# Designing an antibody Fv against a Dietzia Holliday junction resolvase

The target is a Holliday junction resolvase from Dietzia, or possibly one domain of it. Such enzymes cut four-way DNA junctions.

Target sequence: MSRSKAKGTAMETLIVTALQEHLGPEICRRTTSGAKDRGDIHGLYIRGLRTVAEVKNTKATQLGTHWNEVEIERGNDDADVGILIHKRHGKGQALDQWVTLTVRELLTIITGERP

The site spans a helical stretch from Q20 to L23, loop residues between G24 and H42, strand residues Y45 and R50, and the acidic pair D77 and D78.

The binder is a 229-residue antibody Fv, with each chain numbered sequentially rather than by an antibody scheme. Its residues are marked heavy or light; unmarked residues belong to the target.

Starting design: VH: EVQLVESGGGLVQPGGSLRLSCSASGFTFDGYAMHWVRQVPGKGLVWISFTHSVSDETAYADSVRGRFIISRDNAKNTLYLEMNNLRGEDTAVYYCARRYTDFDDWGQGTLVTVSS VL: DIQLTQSPDSLAVSLGERATINCKSSQSLRYKKSPRPFLNWYQQRPGQPPRLLIHWASTLASGVPDRFSGSGFGTDFTLTITSLQAEDVAIYYCQQFFKWPLTFGQGTKLEIK

A model of the two together, with the target as the first chain:
Amino acid sequence: MSRSKAKGTAMETLIVTALQEHLGPEICRRTTSGAKDRGDIHGLYIRGLRTVAEVKNTKATQLGTHWNEVEIERGNDDADVGILIHKRHGKGQALDQWVTLTVRELLTIITGERP
Amino acid sequence: EVQLVESGGGLVQPGGSLRLSCSASGFTFDGYAMHWVRQVPGKGLVWISFTHSVSDETAYADSVRGRFIISRDNAKNTLYLEMNNLRGEDTAVYYCARRYTDFDDWGQGTLVTVSS
Amino acid sequence: DIQLTQSPDSLAVSLGERATINCKSSQSLRYKKSPRPFLNWYQQRPGQPPRLLIHWASTLASGVPDRFSGSGFGTDFTLTITSLQAEDVAIYYCQQFFKWPLTFGQGTKLEIK
């Protein structure tokens, strides 16, 4: 296991644990490597909207590349919303990490329908 | 409209086996975790088992651990409960359920009777 | 396992009056860092599957009339039905989703006096 893969797994575990503590035990890491990637976290819903989440813990922030991954995963999972959860350097707590989404995602969450 | 329809219940002798099915429609089945809950007629609800949508993570009540196997076929939108070494205390109506914060989706149940 | 004990086992209440059902957990159903208890309430009318009424101890499920309410914080929870209606005749269950295995209370049968 590469150091980069170990850091990514630790970050996913950190986030999932915090989500479980606030939302319930049904949230878990997606450990399946099927034909299509559907994100890193299962069981996440925002106001009933099924949500895929990609978790990144990299030195350099590459929002464009990472967001393209989120969009592919959302399509594969037929989800309503995609989000990118990523490392906020200097902050160790799960709840202090960044969440990035587009304005389209924000409107979907607010209205319940994807424009 | 979400629909969950259980089937496969019936009369079986102690020590026997049954396989219950739960057919799902009206939602993206492989995006949701699923549960089995049973109810002895005239008695309360007892949670049995849970399975994740795309992982091998499962959970079982102690009373059925090692005898019951929960599984799913996402391509067929179907949840299963394989029940082995059945006992009289397993007699109940078996419900499948999709449970999340704002949803209340249960099937109508299927009766399993374990009797000599 | 977390044990949930409901009281009373049954009660009879006149139409239009208030019904109160209690649920006591053998341990706290909330994390220190989380404000919401992991406790649901279900209604089961005769011959029907259960229906979610209350989520997170106090949040009404979609489509549930506001004469239903829930309260509680750690181990002691209450379901209240104001202005009782005929369709409220059912068995009511509390249910915890704090840890595996998920567990239900034994149920409380509500009848019209």

All structures are predicted, and every effect reflects how a model rates the interface, not a measurement. The starting design, which the model cannot place reliably on the target, is the first parent sequence. Each mutant is compared with the current parent and replaces it if it improves on it.

## 1. Heavy F50N and S53H

With heavy F50N and S53H, both in CDR-H2, the mutant ranks worse. One swaps an aromatic ring for a small amide, and the other enlarges a serine. Neither parent nor mutant docks convincingly, so contacts cannot explain the drop. Both substitutions are discarded.

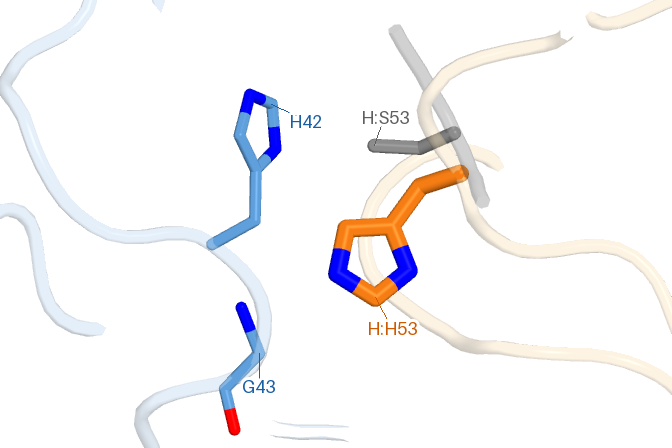
Heavy S53H near target H42 and G43, with the old side chain gray, the new one orange and target residues blue. Here and below, any dashes link polar atoms that lie close in one sampled model; a bond that most other predictions lack is treated as absent in the text.

## 2. Heavy G31H and V54D, light F98K

Heavy G31H and V54D with light F98K make the design more likely to bind, by the model. A defined pose emerges. Heavy H31 in CDR-H1 rests against R50 and hydrogen-bonds to D78, while its backbone bonds to Y45 and R50. Heavy D54 in CDR-H2 forms salt bridges with R30 and R38 and a hydrogen bond to H42. Light K98 in CDR-L3 only grazes P25.

An acid in place of valine plausibly suits this arginine-rich patch, though no substitution is tested alone. All three enter the parent sequence.

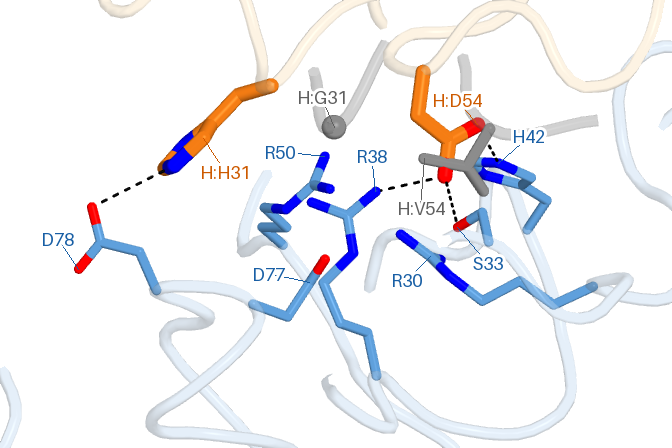
Heavy V54D and G31H with target R30, R38, H42, R50, D77 and D78.

## 3. Heavy Y32F and H52T, light F97W

The modelled interaction gets stronger with heavy Y32F, heavy H52T and light F97W. Heavy F32 settles against Y45, which the tyrosine only brushed. Heavy T52 keeps contact with H42 but gives up the histidine's contact with C28 and its bond to the E26 backbone. Light W97 lies against G24, where phenylalanine made little contact.

Light K33 and S34 also pick up hydrogen bonds to H22 and E21, respectively. Closer aromatic packing may outweigh the losses. The set is kept.

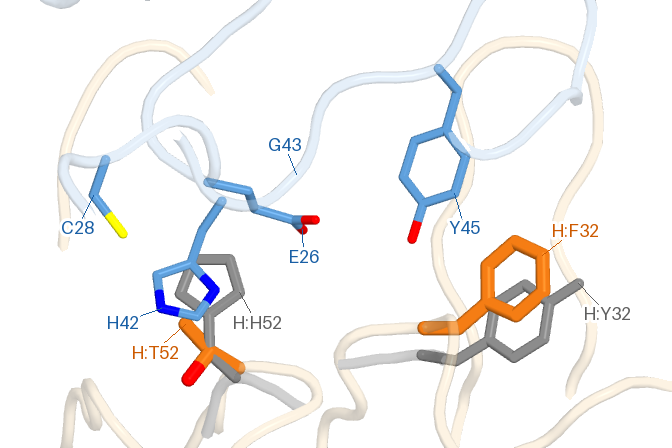
Heavy H52T and Y32F with target E26, C28, H42 and Y45.

## 4. Heavy E57H and Y100L

Pairing heavy E57H with Y100L outperforms the parent in silico. Heavy H57 retains the glutamate's packing on C28 and adds a hydrogen bond to the R29 backbone. In CDR-H3, heavy L100 makes no lasting contact, whereas the tyrosine lay against Y45 and G48 and bonded to the G48 backbone.

The new bond may help, but the contacts do not clearly explain a net gain. Both substitutions carry forward.

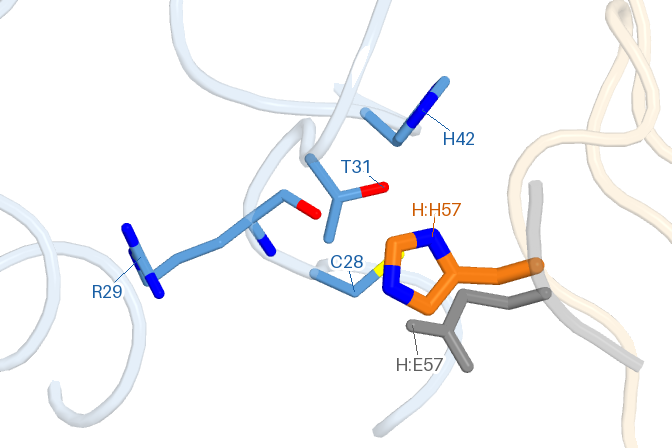
Heavy E57H with target C28, R29, T31 and H42.

## 5. Light Y31F and L102M

Light Y31F and L102M leave the ranking essentially unchanged. Light F31 in CDR-L1 sits against E21 as the tyrosine did, suggesting that the hydroxyl adds little. Light M102 in CDR-L3 skims P25 and E26, hardly more than leucine's slight touch on P25. The parent sequence stands.

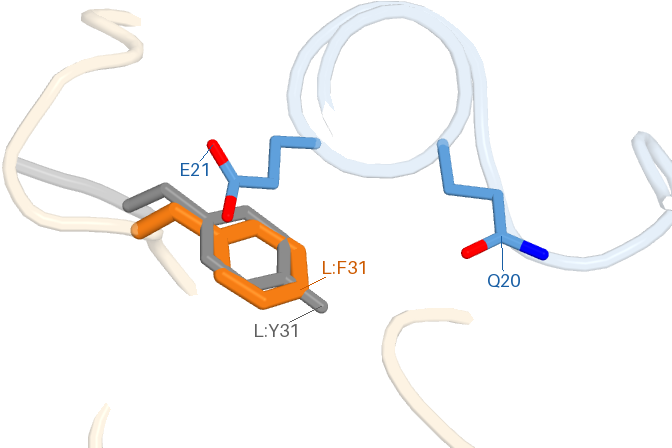
Light Y31F beside target Q20 and E21.

## 6. Heavy D30E and light F38Y

After heavy D30E and light F38Y, the design is far less likely to bind, by the model, and its pose becomes unreliable. In the parent, heavy D30 only brushes R50, while light F38 in CDR-L1 covers H22, L23 and G24. An added hydroxyl may fit that snug surface poorly, but the longer acid could also contribute. Neither is kept.

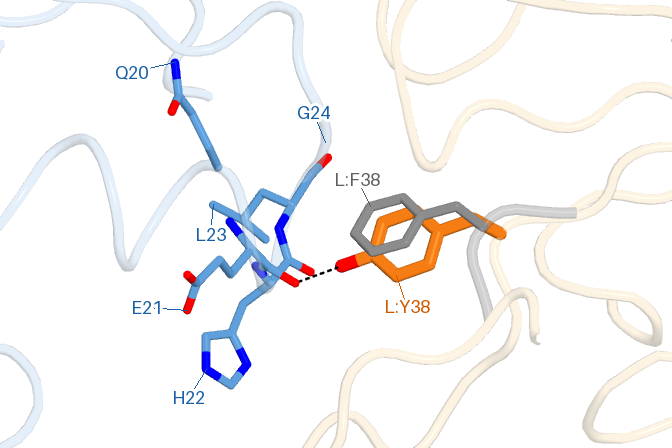
Light F38Y with target E21, H22, L23 and G24.

## 7. Heavy S53D and light Y31V

The mutant carrying heavy S53D and light Y31V ranks better. Heavy S53 offered a hydrogen bond to R50. The aspartate forms salt bridges with R30, R38 and R50 and bonds to H42, although it sits near the like-charged D77. Light V31 preserves packing on E21.

Nearby, heavy D30, H31 and D56 gain contacts with R38, D77 and T31, respectively, while light S34 loses its packing on H22. Charge matching is the likeliest source of the gain, and would fit the poorer showing of histidine at heavy 53 in mutant 1. Both substitutions join the parent.

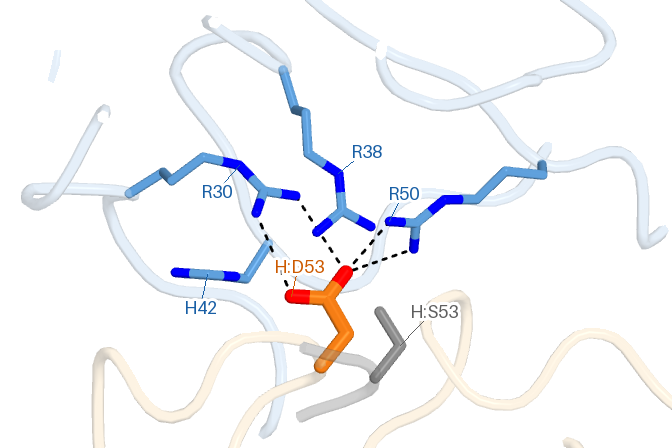
Heavy S53D among target R30, R38, H42 and R50.

## 8. Heavy H57N, R99L and T101I

Heavy H57N, R99L and T101I make the modelled interaction much weaker. Heavy N57 reproduces the histidine's contacts, so the CDR-H3 substitutions are more suspect. Heavy R99 formed a salt bridge with E26, bonded to the G43 backbone and lay against Y45; leucine merely grazes E26. Heavy I101 loses threonine's packing on E26, and the heavy L100 backbone loses a bond to the same residue.

Nonpolar side chains probably make poor neighbours for this carboxylate. The parent is retained.

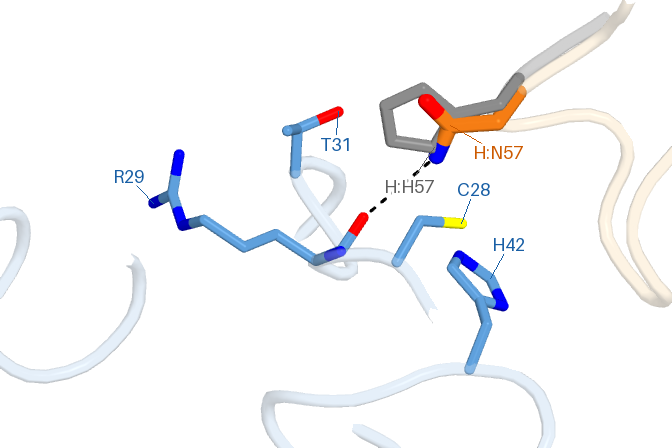
Heavy H57N with target C28, R29, T31 and H42.

## 9. Heavy D54Y and D56E, light F38M

Combining heavy D54Y and D56E with light F38M underperforms in silico. Heavy Y54 packs against and bonds to R38, but the aspartate's R30 salt bridge and H42 bond disappear. Heavy E56 reaches R30 with a salt bridge, abandoning the aspartate's hydrogen bonds and packing with T31, T32 and H42. Light M38 holds H22 and L23 but not G24.

The lost network at heavy 56 suggests that length matters even when charge is conserved. All three are dropped.

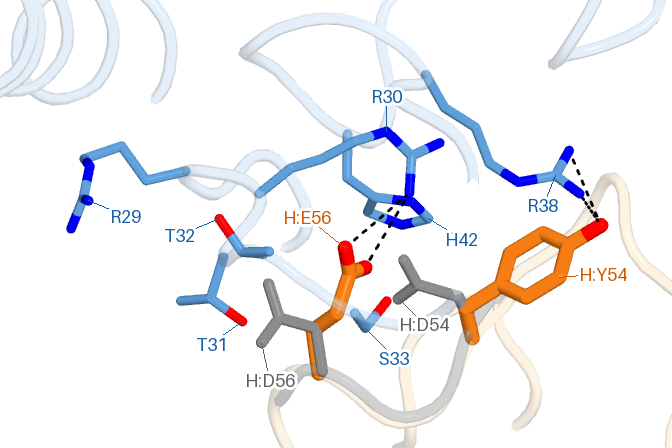
Heavy D56E and D54Y with target R30, T31, T32, R38 and H42.

## 10. Heavy H31D and R99D, light S34Y

The design ranks far worse with heavy H31D, heavy R99D and light S34Y, and no dependable pose remains. Judging from the parent, an acid at heavy 31 would lie near D77, and one at heavy 99 would face E26, the arginine's salt-bridge partner. Repulsion is plausible at both. Light S34 had only slight contact with H22, so the tyrosine's effect is hard to judge. The parent stays.

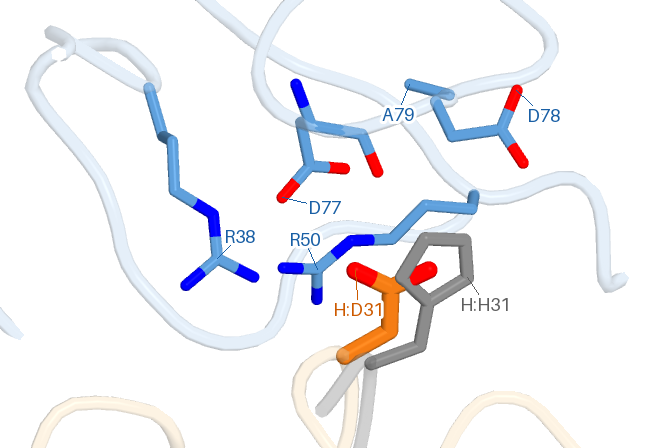
Heavy H31D, with the mutant laid onto the parent's pose, near target R50, D77 and D78.

## 11. Heavy H31T, light F38L and K99V

Heavy H31T with light F38L and K99V greatly weakens the modelled interaction. Heavy T31 still packs on R50 and keeps its backbone bond to Y45, but loses the hydrogen bonds to R50 and D77. The heavy D53 salt bridge to R50 also goes. Light L38 only skims the surface that phenylalanine covered, and light V99 is as marginal at P25 as the lysine.

New packing from heavy F32 and light V31 and W97 apparently cannot compensate. Nothing carries forward.

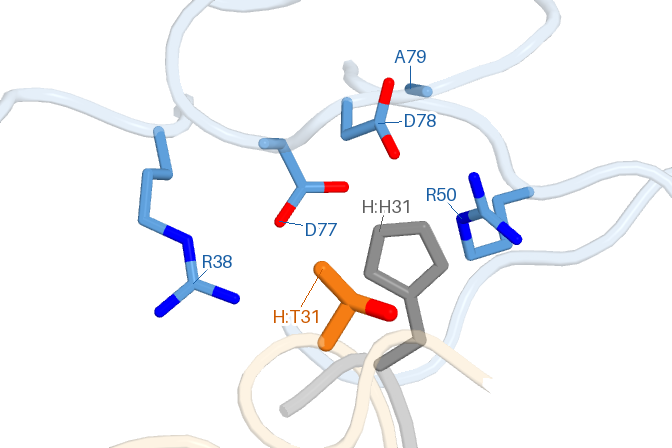
Heavy H31T with target R38, R50, D77 and D78.

## 12. Light V31G, R36T and F38Y

Light V31G, R36T and F38Y, all in CDR-L1, underperform by a wide margin in silico. Light G31 has no side chain to rest on E21, and light 36 makes no lasting contact either way. Light Y38 trades packing on H22, L23 and G24 for hydrogen bonds to the E21 and H22 backbone. Heavy-chain contacts with E26 and T32 also fall away.

Every replacement of light F38 has accompanied a decline, suggesting that a plain phenyl ring fits best, though none is tested alone. The parent is unchanged.

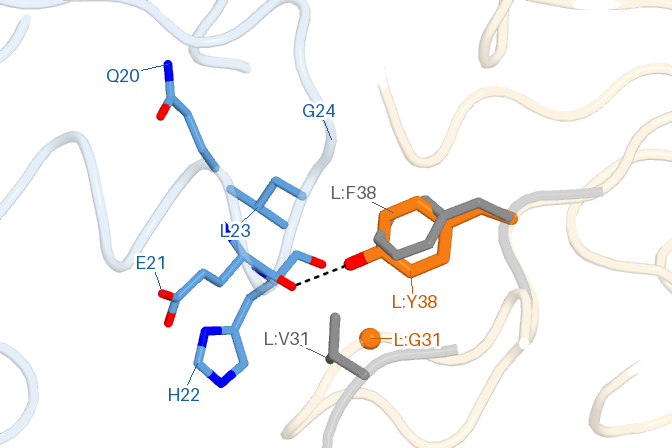
Light F38Y and V31G with target E21, H22, L23 and G24.

## 13. Heavy F103S and light K33D

By the model, heavy F103S plus light K33D is more likely to bind. Heavy 103 in CDR-H3 has no persistent target contact before or after, and light D33 loses the lysine's faint touch on H22. Light V31 gains packing on H22, while hydrogen bonds from heavy D56 to T32 and heavy L100 to E26 vanish. These contacts do not explain the improvement. Both substitutions are adopted.

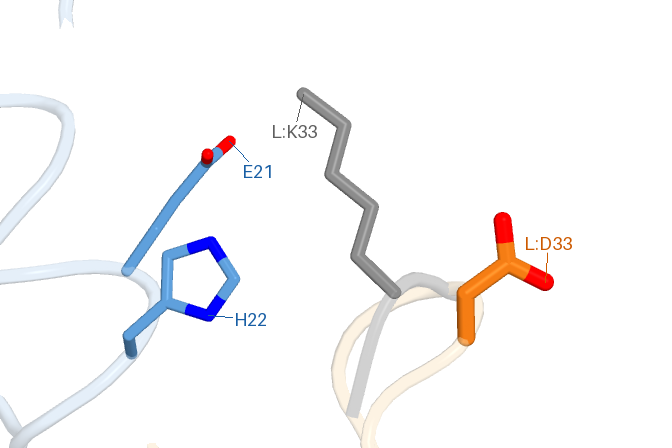
Light K33D near target E21 and H22.

## 14. Heavy R99F and light K99Q

The mutant with heavy R99F and light K99Q ranks worse. Heavy F99 loses the arginine's E26 salt bridge and Y45 packing, while light Q99, like the lysine, just brushes P25. Heavy D30 lets go of R38 as heavy D54 engages it, and heavy H31 switches from D77 to D78.

Leucine, aspartate and phenylalanine at heavy 99 all appear in poorer mutants, consistent with a preference for a long, basic side chain. Neither substitution is kept.

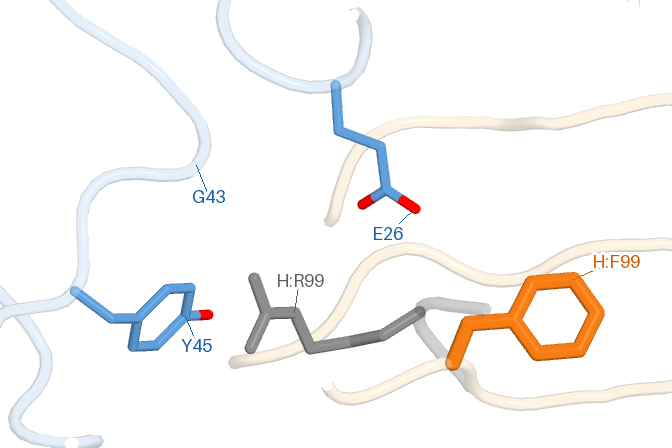
Heavy R99F with target E26, G43 and Y45.

## 15. Heavy D104A, light P35D and L102Y

Heavy D104A with light P35D and L102Y strengthens the modelled interaction. Heavy 104 and light 35 have no stable target contact in either form. Light Y102 packs against P25 and E26 and hydrogen-bonds to E26, where leucine only grazed P25. The heavy L100 backbone regains its E26 bond, although heavy R99 loses its salt bridge and light V31 its packing on E21.

A ring bearing a hydroxyl may supply what methionine could not in mutant 5, though the other substitutions could act indirectly. All three are kept.

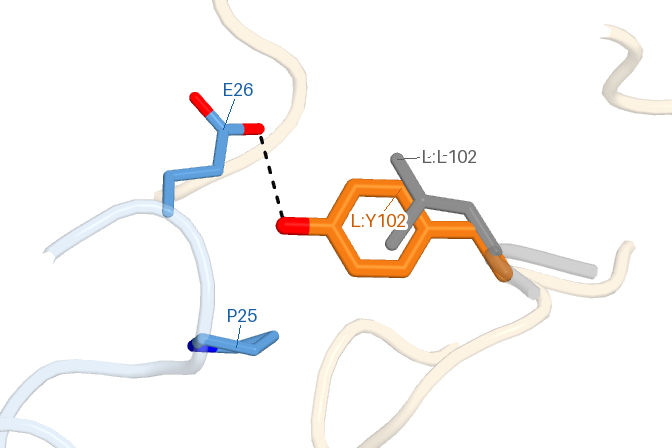
Light L102Y with target P25 and E26.

## The resulting design

Mutant 15 is the best overall. It ranks far better than the starting design and has a confidently predicted interface.

Final sequence: VH: EVQLVESGGGLVQPGGSLRLSCSASGFTFDHFAMHWVRQVPGKGLVWISFTTDDSDHTAYADSVRGRFIISRDNAKNTLYLEMNNLRGEDTAVYYCARRLTDSADWGQGTLVTVSS VL: DIQLTQSPDSLAVSLGERATINCKSSQSLRVKDSDRPFLNWYQQRPGQPPRLLIHWASTLASGVPDRFSGSGFGTDFTLTITSLQAEDVAIYYCQQWKKWPYTFGQGTKLEIK

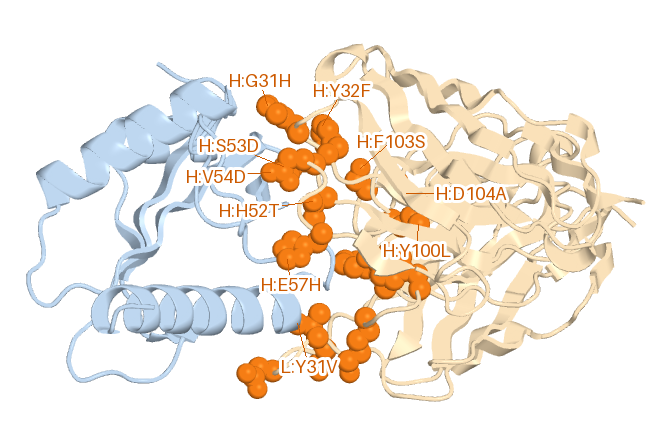
The final complex, with the target pale blue, the binder pale orange and side chains that differ from the start as orange spheres.

## What the predictions favor

These preferences are inferred from substitutions made in groups.

Facing R30, R38 and R50, the predictions favor aspartates at heavy 30, 53 and 54. Another at heavy 56 bonds to T31 and H42. Histidine at heavy 31 suits the boundary between R50 and D77, and heavy H57 meets C28 and the R29 backbone. Heavy F32 and R99 pack against Y45.

E26 is best served by neighbours that combine packing with hydrogen bonding, notably heavy H35 and light Y102, supported by heavy F50, heavy T101 and the heavy L100 backbone. The stretch from H22 to P25 favors aromatic rings at light 38, 97, 100 and 102. Light V31 adds packing on H22, and light K32 forms a salt bridge with E21.

The predictions argue against acids at heavy 31 and 99, lengthening the aspartates at heavy 30 and 56, and replacing heavy R99 or light F38, even with a similar side chain in the case of light F38.